# A nanobody against a putative quinol monooxygenase

The target is a putative quinol monooxygenase from an unclassified Sphingomonas, represented by this sequence: MRAKAEPRRAIRMYAKELSWRCAASLVLRTRPRVQVNKGNEAMAKVALLIEMNAKPGKEAEVEAFLAKEASLVAGEPGTLTWHAAKIEGETGVYRVFDTFVDEAARDAHLNGPAGQEFFDKAGELFSESKMSRLQVVAHK

The starting binder is a nanobody (VHH) with this sequence: DVQLVESGGGLVQPGGSLRLSCAASESLSDDDVIAWYRQGPGEQRELVAVIIFNDITYYADSVKGRFTISRDNAKNMVYLLMSNLRPEDTAVYYCNRGIGVPWGQGTQVTVSS

A model of the two together, with the target as the first chain:
């Protein structure tokens, strides 16, 4: 237990309907000026790196799955950035990198719809996967 | 490199229980994600259970409520407690911690009357 003193839940004391430009999946909503990296509430502190190899022939399904994951993540207030990409020059090799405001937000992502959908589909889509918890040491 | 060695398989009657063990050659970190997989005759290997960061778990629907994954970092062990076993649980069971780690020999579980 890492003393998470009830995370303020996010109360969201800091909600982000906003995403970082580069990280927002895609959409940019354009609300009143979006603040990024301002104040401590918006800074990414922790991250996940997920490495995945698609089963042969499942590449298109994996990419459709990743697009669905992006839409699920869009509803997560403590997930600040989310990117899914494939390795150039290799077939079926993908990486997802996500950043979060804190550990509680990362846990909420893993326990929420996006995490559950990932594990529900993993056996069907991936021959191998690996997940690493990360501390953010720099960002721009 | 950390090596993971499976053990604990055997022949068991339907409804029985077994505990599989996954022994690591070095200390596992809190960040290691360890999973059990199984491969039945003529089938592809499928995910059975995952333990993430010491305490977040996931189970395939086919084993929910019957299997429990757990971890003992002091002994460098991950366990799969299998209860209420059925013939369709017959498979070679493997543990692994992800990409780049070779699969071990596995441990055979046979559920037969």

Residues are numbered sequentially along each chain, without an antibody numbering scheme. However plausible, the structures and binding effects described here are computed, not measured.

The site combines a helical part of the target, including Leu110, Phe119 and Asp120, with strands bearing Leu48 and Ser127 to Arg133. From the binder's CDR2 loop, Val50, Ile52 and Tyr58 gather around target Phe119, while Phe53 and Ile56 meet target Leu110. The aspartates of CDR1 face target Arg133, and CDR3 lies against the strand around target Ser129.

Each mutant is made from, and compared with, the best design so far, called the parent. Its mutations are carried forward only if it becomes the new parent.

## The polar residues of CDR3 and CDR1

The mutation p.Val101Glu puts a charge on a CDR3 residue that has no lasting contact with the target. With this mutation included, the binder is predicted to track the parent closely. The pose shifts and binder Glu101 only grazes target Ser127, while binder Tyr58 and Ile99 exchange some of their neighbours. The carboxylate appears to find no useful partner, and valine stays.

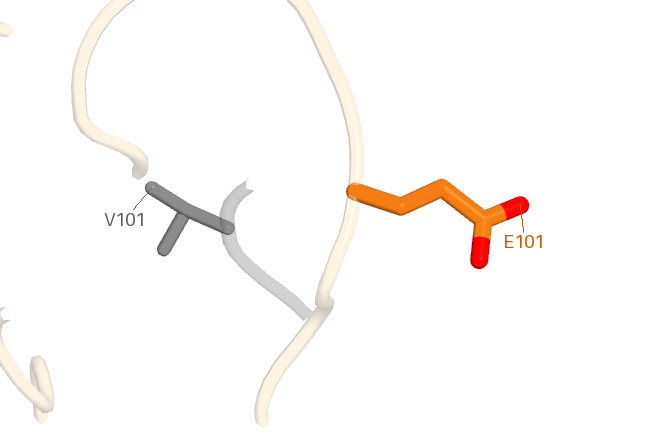
The p.Val101Glu site, with the parent laid onto the new pose, shows the old side chain in gray and the new in orange; target residues, blue in other close-ups, are too distant to appear. Throughout, dashed lines are the polar contacts of just the one model drawn; some don't hold up in repeat predictions, and the text doesn't count them.

In CDR1, p.Asp30Ser changes a residue that meets target Arg133 through a backbone hydrogen bond. In terms of predicted binding, the mutation leaves the binder on par with the parent. Serine also hydrogen-bonds to that arginine, although in a different pose. A small neutral polar group therefore seems adequate at this stage, but it offers no advantage.

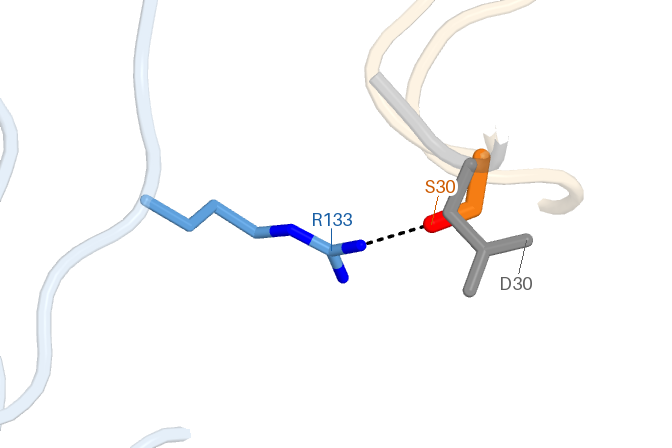
The p.Asp30Ser site beside target Arg133, with the parent laid onto the new pose.

## Around target Phe119 and Ala122

The mutation p.Tyr58Phe removes the hydroxyl from a CDR2 side chain that rests on target Phe119 and Asp120 and hydrogen-bonds to the latter. Owing to this change, the modelled complex weakens. The mutant yields no reliable pose, so its contacts cannot be described. Since only the hydroxyl differs, the bond to target Asp120 is the likely loss.

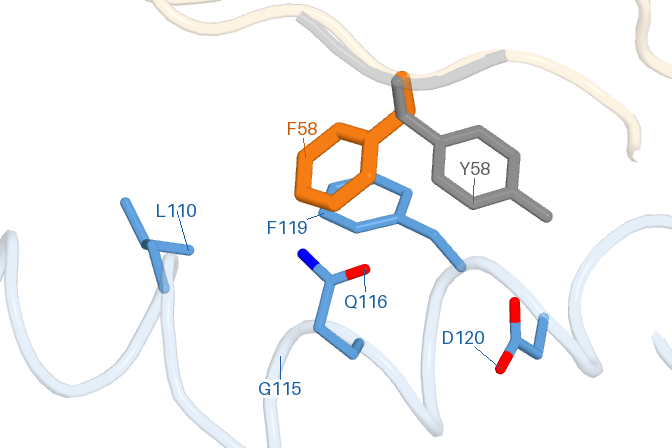
The p.Tyr58Phe mutant laid onto the parent's pose, with target Leu110, Gln116, Phe119 and Asp120.

In CDR3, p.Ile99Leu moves the branch point of a side chain lying against target Glu51, Glu128, Ser129 and Lys130. As long as it carries this mutation, the binder is expected to outbind the parent. The pose shifts, and the leucine settles on target Ala122. An alanine methyl group is a natural partner for an aliphatic side chain, and leucine's shape may fit it more comfortably than isoleucine's. This mutant becomes the parent.

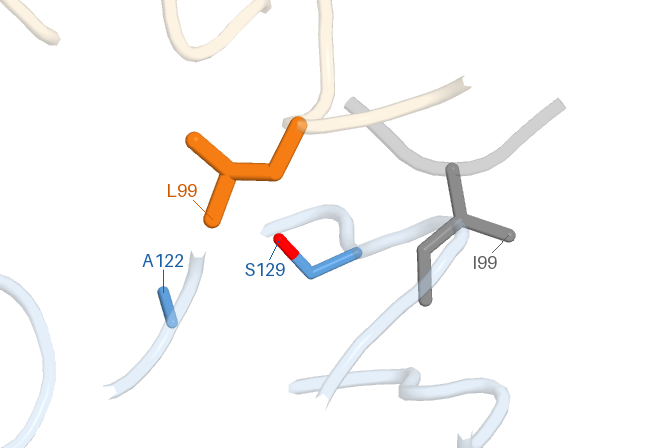
The p.Ile99Leu site with target Ala122 and Ser129, the parent laid onto the new pose.

Next door, p.Gly98Trp adds an indole to a residue whose contact is a backbone-to-backbone hydrogen bond with target Ser129. In computed binding, the mutation makes the binder far superior to the parent. The tryptophan lies against target Phe118, Phe119, Ala122 and Ser129, and binder Leu99 gains contact with target Glu128. The broad ring probably fills a hydrophobic space between helix and strand, more than repaying the lost hydrogen bond. The parent now carries both Trp98 and Leu99.

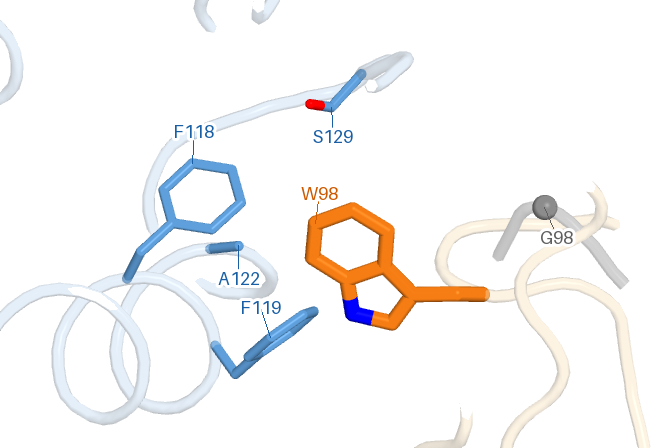
The p.Gly98Trp site with target Phe118, Phe119, Ala122 and Ser129, the parent laid onto the new pose.

## The aromatic residues of CDR2

The mutation p.Phe53Leu replaces a ring that touches target Leu48, Leu110, Met131 and Arg133. As a result, the complex is predicted to weaken greatly. The pose shifts, and of those partners leucine keeps only the arginine. Hydrophobicity alone seems insufficient here: the side chain apparently needs the reach and breadth of a ring to cover the nonpolar patch.

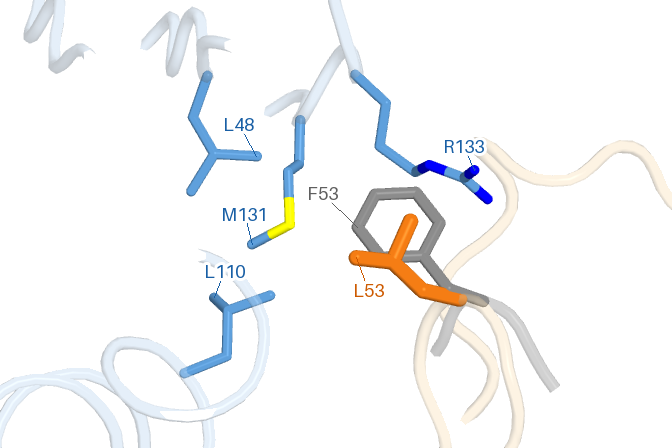
The p.Phe53Leu site with target Leu48, Leu110, Met131 and Arg133.

In the present parent, binder Tyr58 lies against target Gln116, Phe119 and Asp120, still hydrogen-bonded to the aspartate, and p.Tyr58Leu makes it aliphatic. With this mutation in place, the binder is expected to underperform the parent. Leucine touches target Asn111, Gln116 and Phe119 but not Asp120. Binder Tyr59 gains a backbone hydrogen bond to target Gln116, while binder Ile56 loses target Asn111. The new bond apparently cannot make up for the missing ring and hydroxyl.

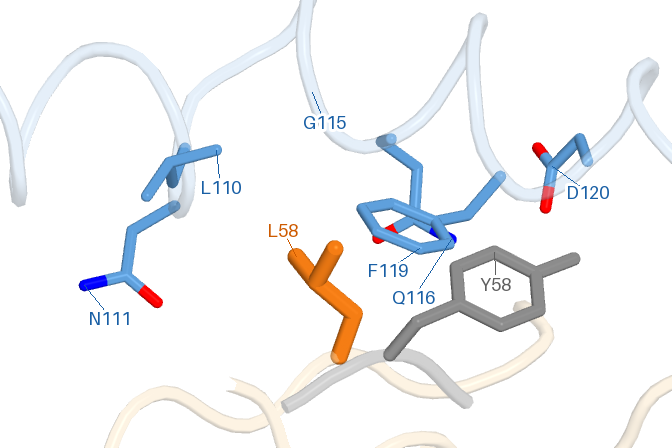
The p.Tyr58Leu site with target Asn111, Gln116, Phe119 and Asp120.

The mutation p.Tyr58Val replaces the same tyrosine, with the same contacts, by a shorter, β-branched residue. For binding the target, this is predicted to make the binder far inferior to the parent. Valine keeps target Gln116 and Phe119, and the backbone bond from binder Tyr59 appears again. It misses target Asp120 and, unlike leucine, Asn111 too, so its shorter reach may explain the larger penalty.

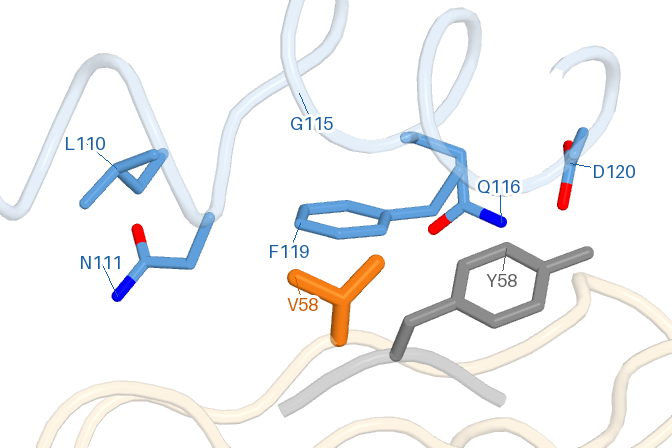
The p.Tyr58Val site with target Asn111, Gln116, Phe119 and Asp120.

## The surfaces near target Ser129 and Leu110

The mutation p.Trp98Asp puts a small acid in place of the indole resting on target Phe118, Phe119, Ala122 and Ser129. Owing to the exchange, the modelled complex weakens sharply. In a shifted pose, aspartate makes the backbone bond to target Ser129 that glycine made and touches target Lys130, while binder Leu99 loses target Glu128. The position no longer touches the helix, which supports the idea that nonpolar packing is worth more here than the backbone bond.

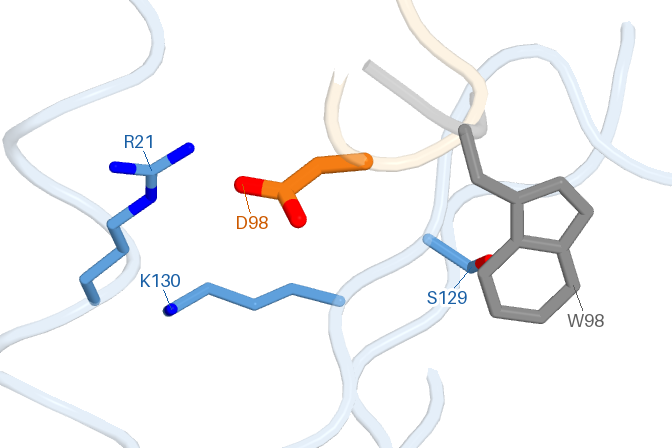
The p.Trp98Asp site with target Arg21, Ser129 and Lys130, the parent laid onto the new pose.

In CDR2, p.Ile56Thr gives a smaller, more polar side chain to a position touching target Asp107, Leu110 and Asn111. With threonine included, the binder is predicted to keep pace with the parent. Only the contact with target Leu110 remains, and binder Asp55 comes near the like charge of target Asp107. The other two contacts seem to contribute little. The parent keeps isoleucine.

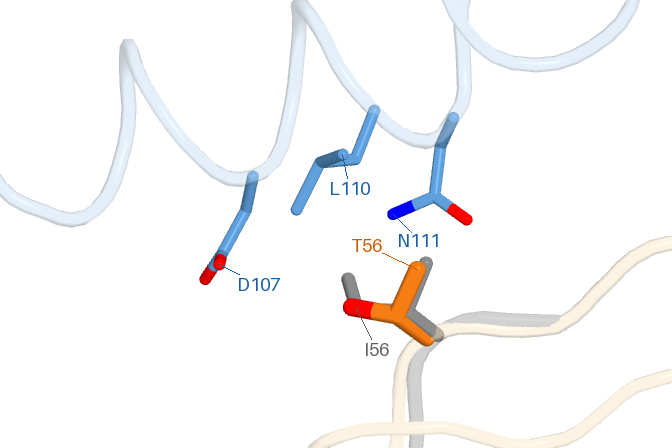
The p.Ile56Thr site with target Asp107, Leu110 and Asn111.

A double mutant combines p.Trp98Phe with p.Leu99Tyr. The tryptophan touches target Phe118, Phe119, Ala122 and Ser129, and the leucine touches target Ala122, Glu128 and Ser129. In terms of predicted binding, the pair leaves the binder far behind the parent. Phenylalanine keeps the tryptophan's partners, whereas tyrosine lies on target Ser129 and Lys130, away from Ala122. The smaller ring at 98, the displaced side chain at 99, or both could be responsible.

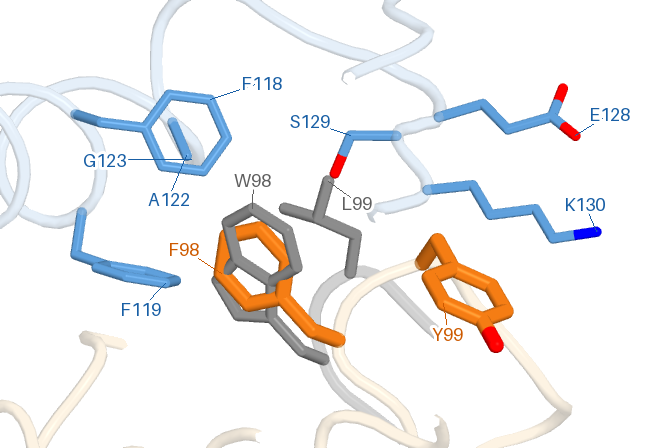
The p.Trp98Phe and p.Leu99Tyr sites with target Phe118, Phe119, Ala122 and Glu128 to Lys130.

The single mutation p.Leu99Phe enlarges the residue lying between target Ala122, Glu128 and Ser129. Because of it, the complex is expected to weaken. The ring retains all those neighbours and adds target Phe126 and Ser127, so the contacts do not explain the decline. One possibility is that a rigid ring fits less easily beside binder Trp98.

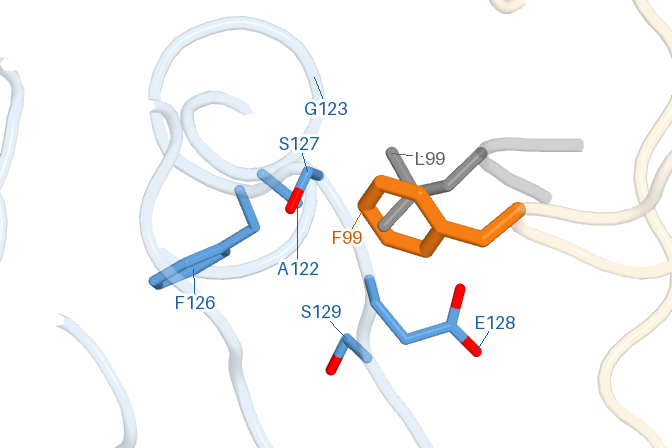
The p.Leu99Phe site with target Ala122, Gly123 and Phe126 to Ser129.

In CDR2, p.Phe53Tyr is paired with p.Ile56Leu. The phenylalanine covers target Leu48, Leu110, Met131 and Arg133, and the isoleucine meets target Asp107, Leu110 and Asn111. As long as both mutations are present, the binder is predicted to fall far short of the parent. Tyrosine hydrogen-bonds to target Arg106 and Asp107 but loses Leu48, and leucine loses target Asn111. Binder Ile52 and Leu99 gain target Leu110 and Phe126, respectively. Burying a hydroxyl near a nonpolar patch may cost more than its bonds return, although neither mutation is tested alone.

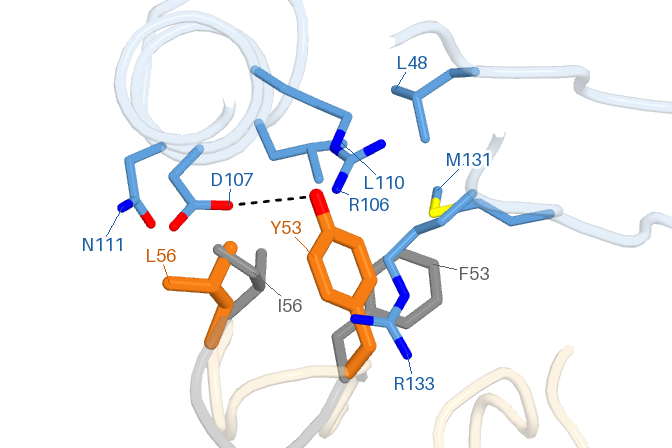
The p.Phe53Tyr and p.Ile56Leu sites with target Leu48, Arg106, Asp107, Leu110 and Asn111.

## The CDR1 edge and the CDR3 loop

Another mutant joins p.Asp31Glu with p.Gly100Ala. Binder Asp31, salt-bridged to target Arg133 in the starting design, now only brushes it, and binder Gly100 has no regular partner on the target. In computed binding, the pair makes the binder superior to the parent. Glutamate lightly touches target Met131 and Arg133, and alanine makes no lasting contact. Binder Ile56 loses target Asn111, and binder Trp98 loses target Ser129. These contacts do not account for the gain. Alanine may stiffen CDR3, or the longer acid may suit the rim, but neither can be credited alone. Both pass into the new parent.

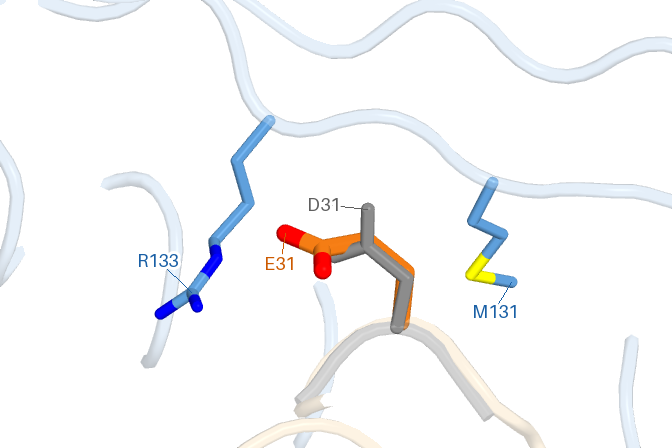
The p.Asp31Glu site with target Met131 and Arg133.

Together, p.Trp98Gly and p.Leu99Ile restore the starting residues where tryptophan touches target Phe118, Phe119 and Ala122 and leucine touches target Ala122, Glu128 and Ser129. Owing to these reversions, the complex is predicted to weaken severely. No dependable pose emerges. Removing the indole is a likely contributor, given its earlier effect, and binder Glu31 and Ala100 apparently cannot compensate for the two changes.

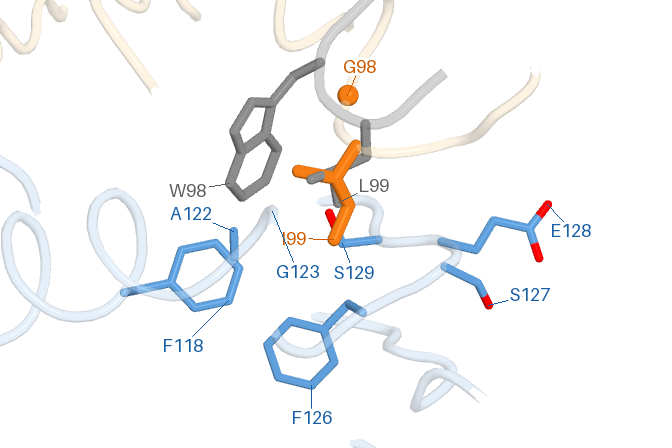
The p.Trp98Gly and p.Leu99Ile sites with target Phe118, Ala122 and Phe126 to Ser129.

On its own, p.Leu99Ile changes the residue against target Ala122, Glu128 and Ser129 while binder Trp98 stays. With this mutation included, the binder is expected to underperform the parent. Isoleucine keeps those partners and adds target Phe126 and Ser127, but the pose shifts. Binder Asp30 loses a salt bridge to target Arg133, whose backbone now bonds to binder Glu31. Binder Ile52 leaves target Met131 for Phe119, which binder Val50 no longer touches. Leucine is thus favored in two backgrounds, perhaps because branching close to the backbone alters how the whole binder sits.

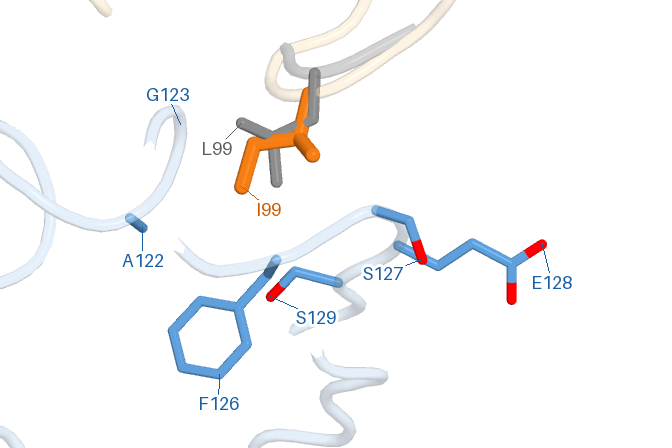
The p.Leu99Ile site with target Ala122, Gly123 and Phe126 to Ser129.

## CDR2 beside target Gln116

The mutations p.Ile56Leu and p.Tyr58Gln come together. The isoleucine touches target Asp107 and Leu110, while the tyrosine spans target Gln116, Phe119 and its hydrogen-bond partner Asp120. In terms of modelled binding, the pair makes the binder far inferior to the parent. Leucine keeps the isoleucine's neighbours. Glutamine retains target Gln116 and Phe119 and bonds to the backbone of target Leu110, but misses Asp120. The pose shifts, some packing is exchanged, and both the salt bridge of binder Asp30 and a backbone bond from binder Thr57 to target Gln116 disappear. Loss of the tyrosine would fit the earlier results, though a cost at position 56 cannot be excluded.

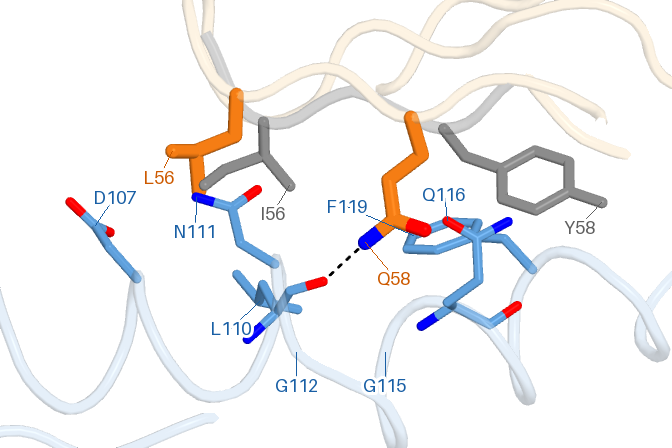
The p.Ile56Leu and p.Tyr58Gln sites with target Asp107, Leu110, Gln116 and Phe119.

The mutation p.Tyr58Arg places a long cation where the tyrosine meets target Gln116, Phe119 and Asp120. As a result, the predicted complex weakens greatly. Arginine forms no salt bridge with the aspartate. It instead hydrogen-bonds to target Gln116 and the backbone of Asn111, while lying against Gln116 and Phe119. The pose shifts, binder Ile52 replaces Val50 on target Phe119, and the bonds from binder Asp30 and Thr57 are again lost. A flexible hydrogen-bond donor seems a poor substitute for a hydroxyl held in position by a ring.

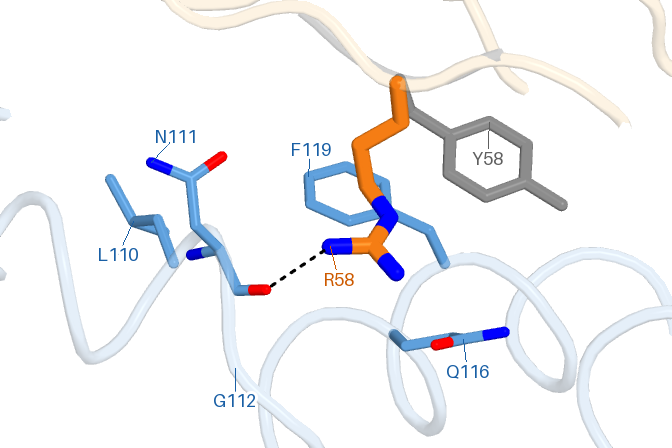
The p.Tyr58Arg site with target Leu110, Asn111, Gln116 and Phe119, the parent laid onto the new pose.

## The interface as a whole

The best design carries p.Asp31Glu, p.Gly98Trp, p.Ile99Leu and p.Gly100Ala. It is predicted to bind far better than the starting nanobody, and its interface is modelled with confidence.

Its sequence is: DVQLVESGGGLVQPGGSLRLSCAASESLSDEDVIAWYRQGPGEQRELVAVIIFNDITYYADSVKGRFTISRDNAKNMVYLLMSNLRPEDTAVYYCNRWLAVPWGQGTQVTVSS

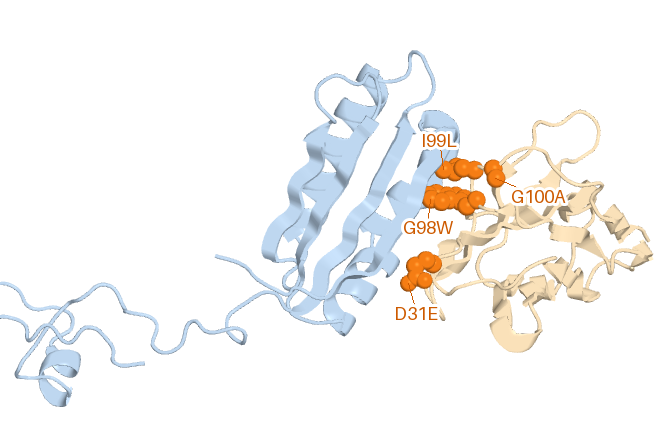
The whole final complex, with the target pale blue, the binder pale orange and the side chains that differ from the start as orange spheres.

The predictions favor a binder built around three aromatic side chains. Binder Trp98 covers target Phe118, Phe119 and Ala122, and binder Phe53 lays a nonpolar ring across target Leu48, Leu110, Met131 and Arg133. Binder Tyr58 combines packing against target Gln116 and Phe119 with a hydrogen bond to Asp120. Beside these, binder position 99 does better with leucine than with isoleucine or phenylalanine, and Glu31 and Ala100 are favored as a pair. Binder positions 30, 56 and 101 each tolerate the one single mutation tried there.

The predictions disfavor a small residue at binder position 98, leucine at 53, and every tested replacement of the tyrosine at 58. Extra neighbours or new hydrogen bonds repeatedly accompany weaker predicted binding, so they are best sought only where the three aromatic side chains and Leu99 can stay as they are.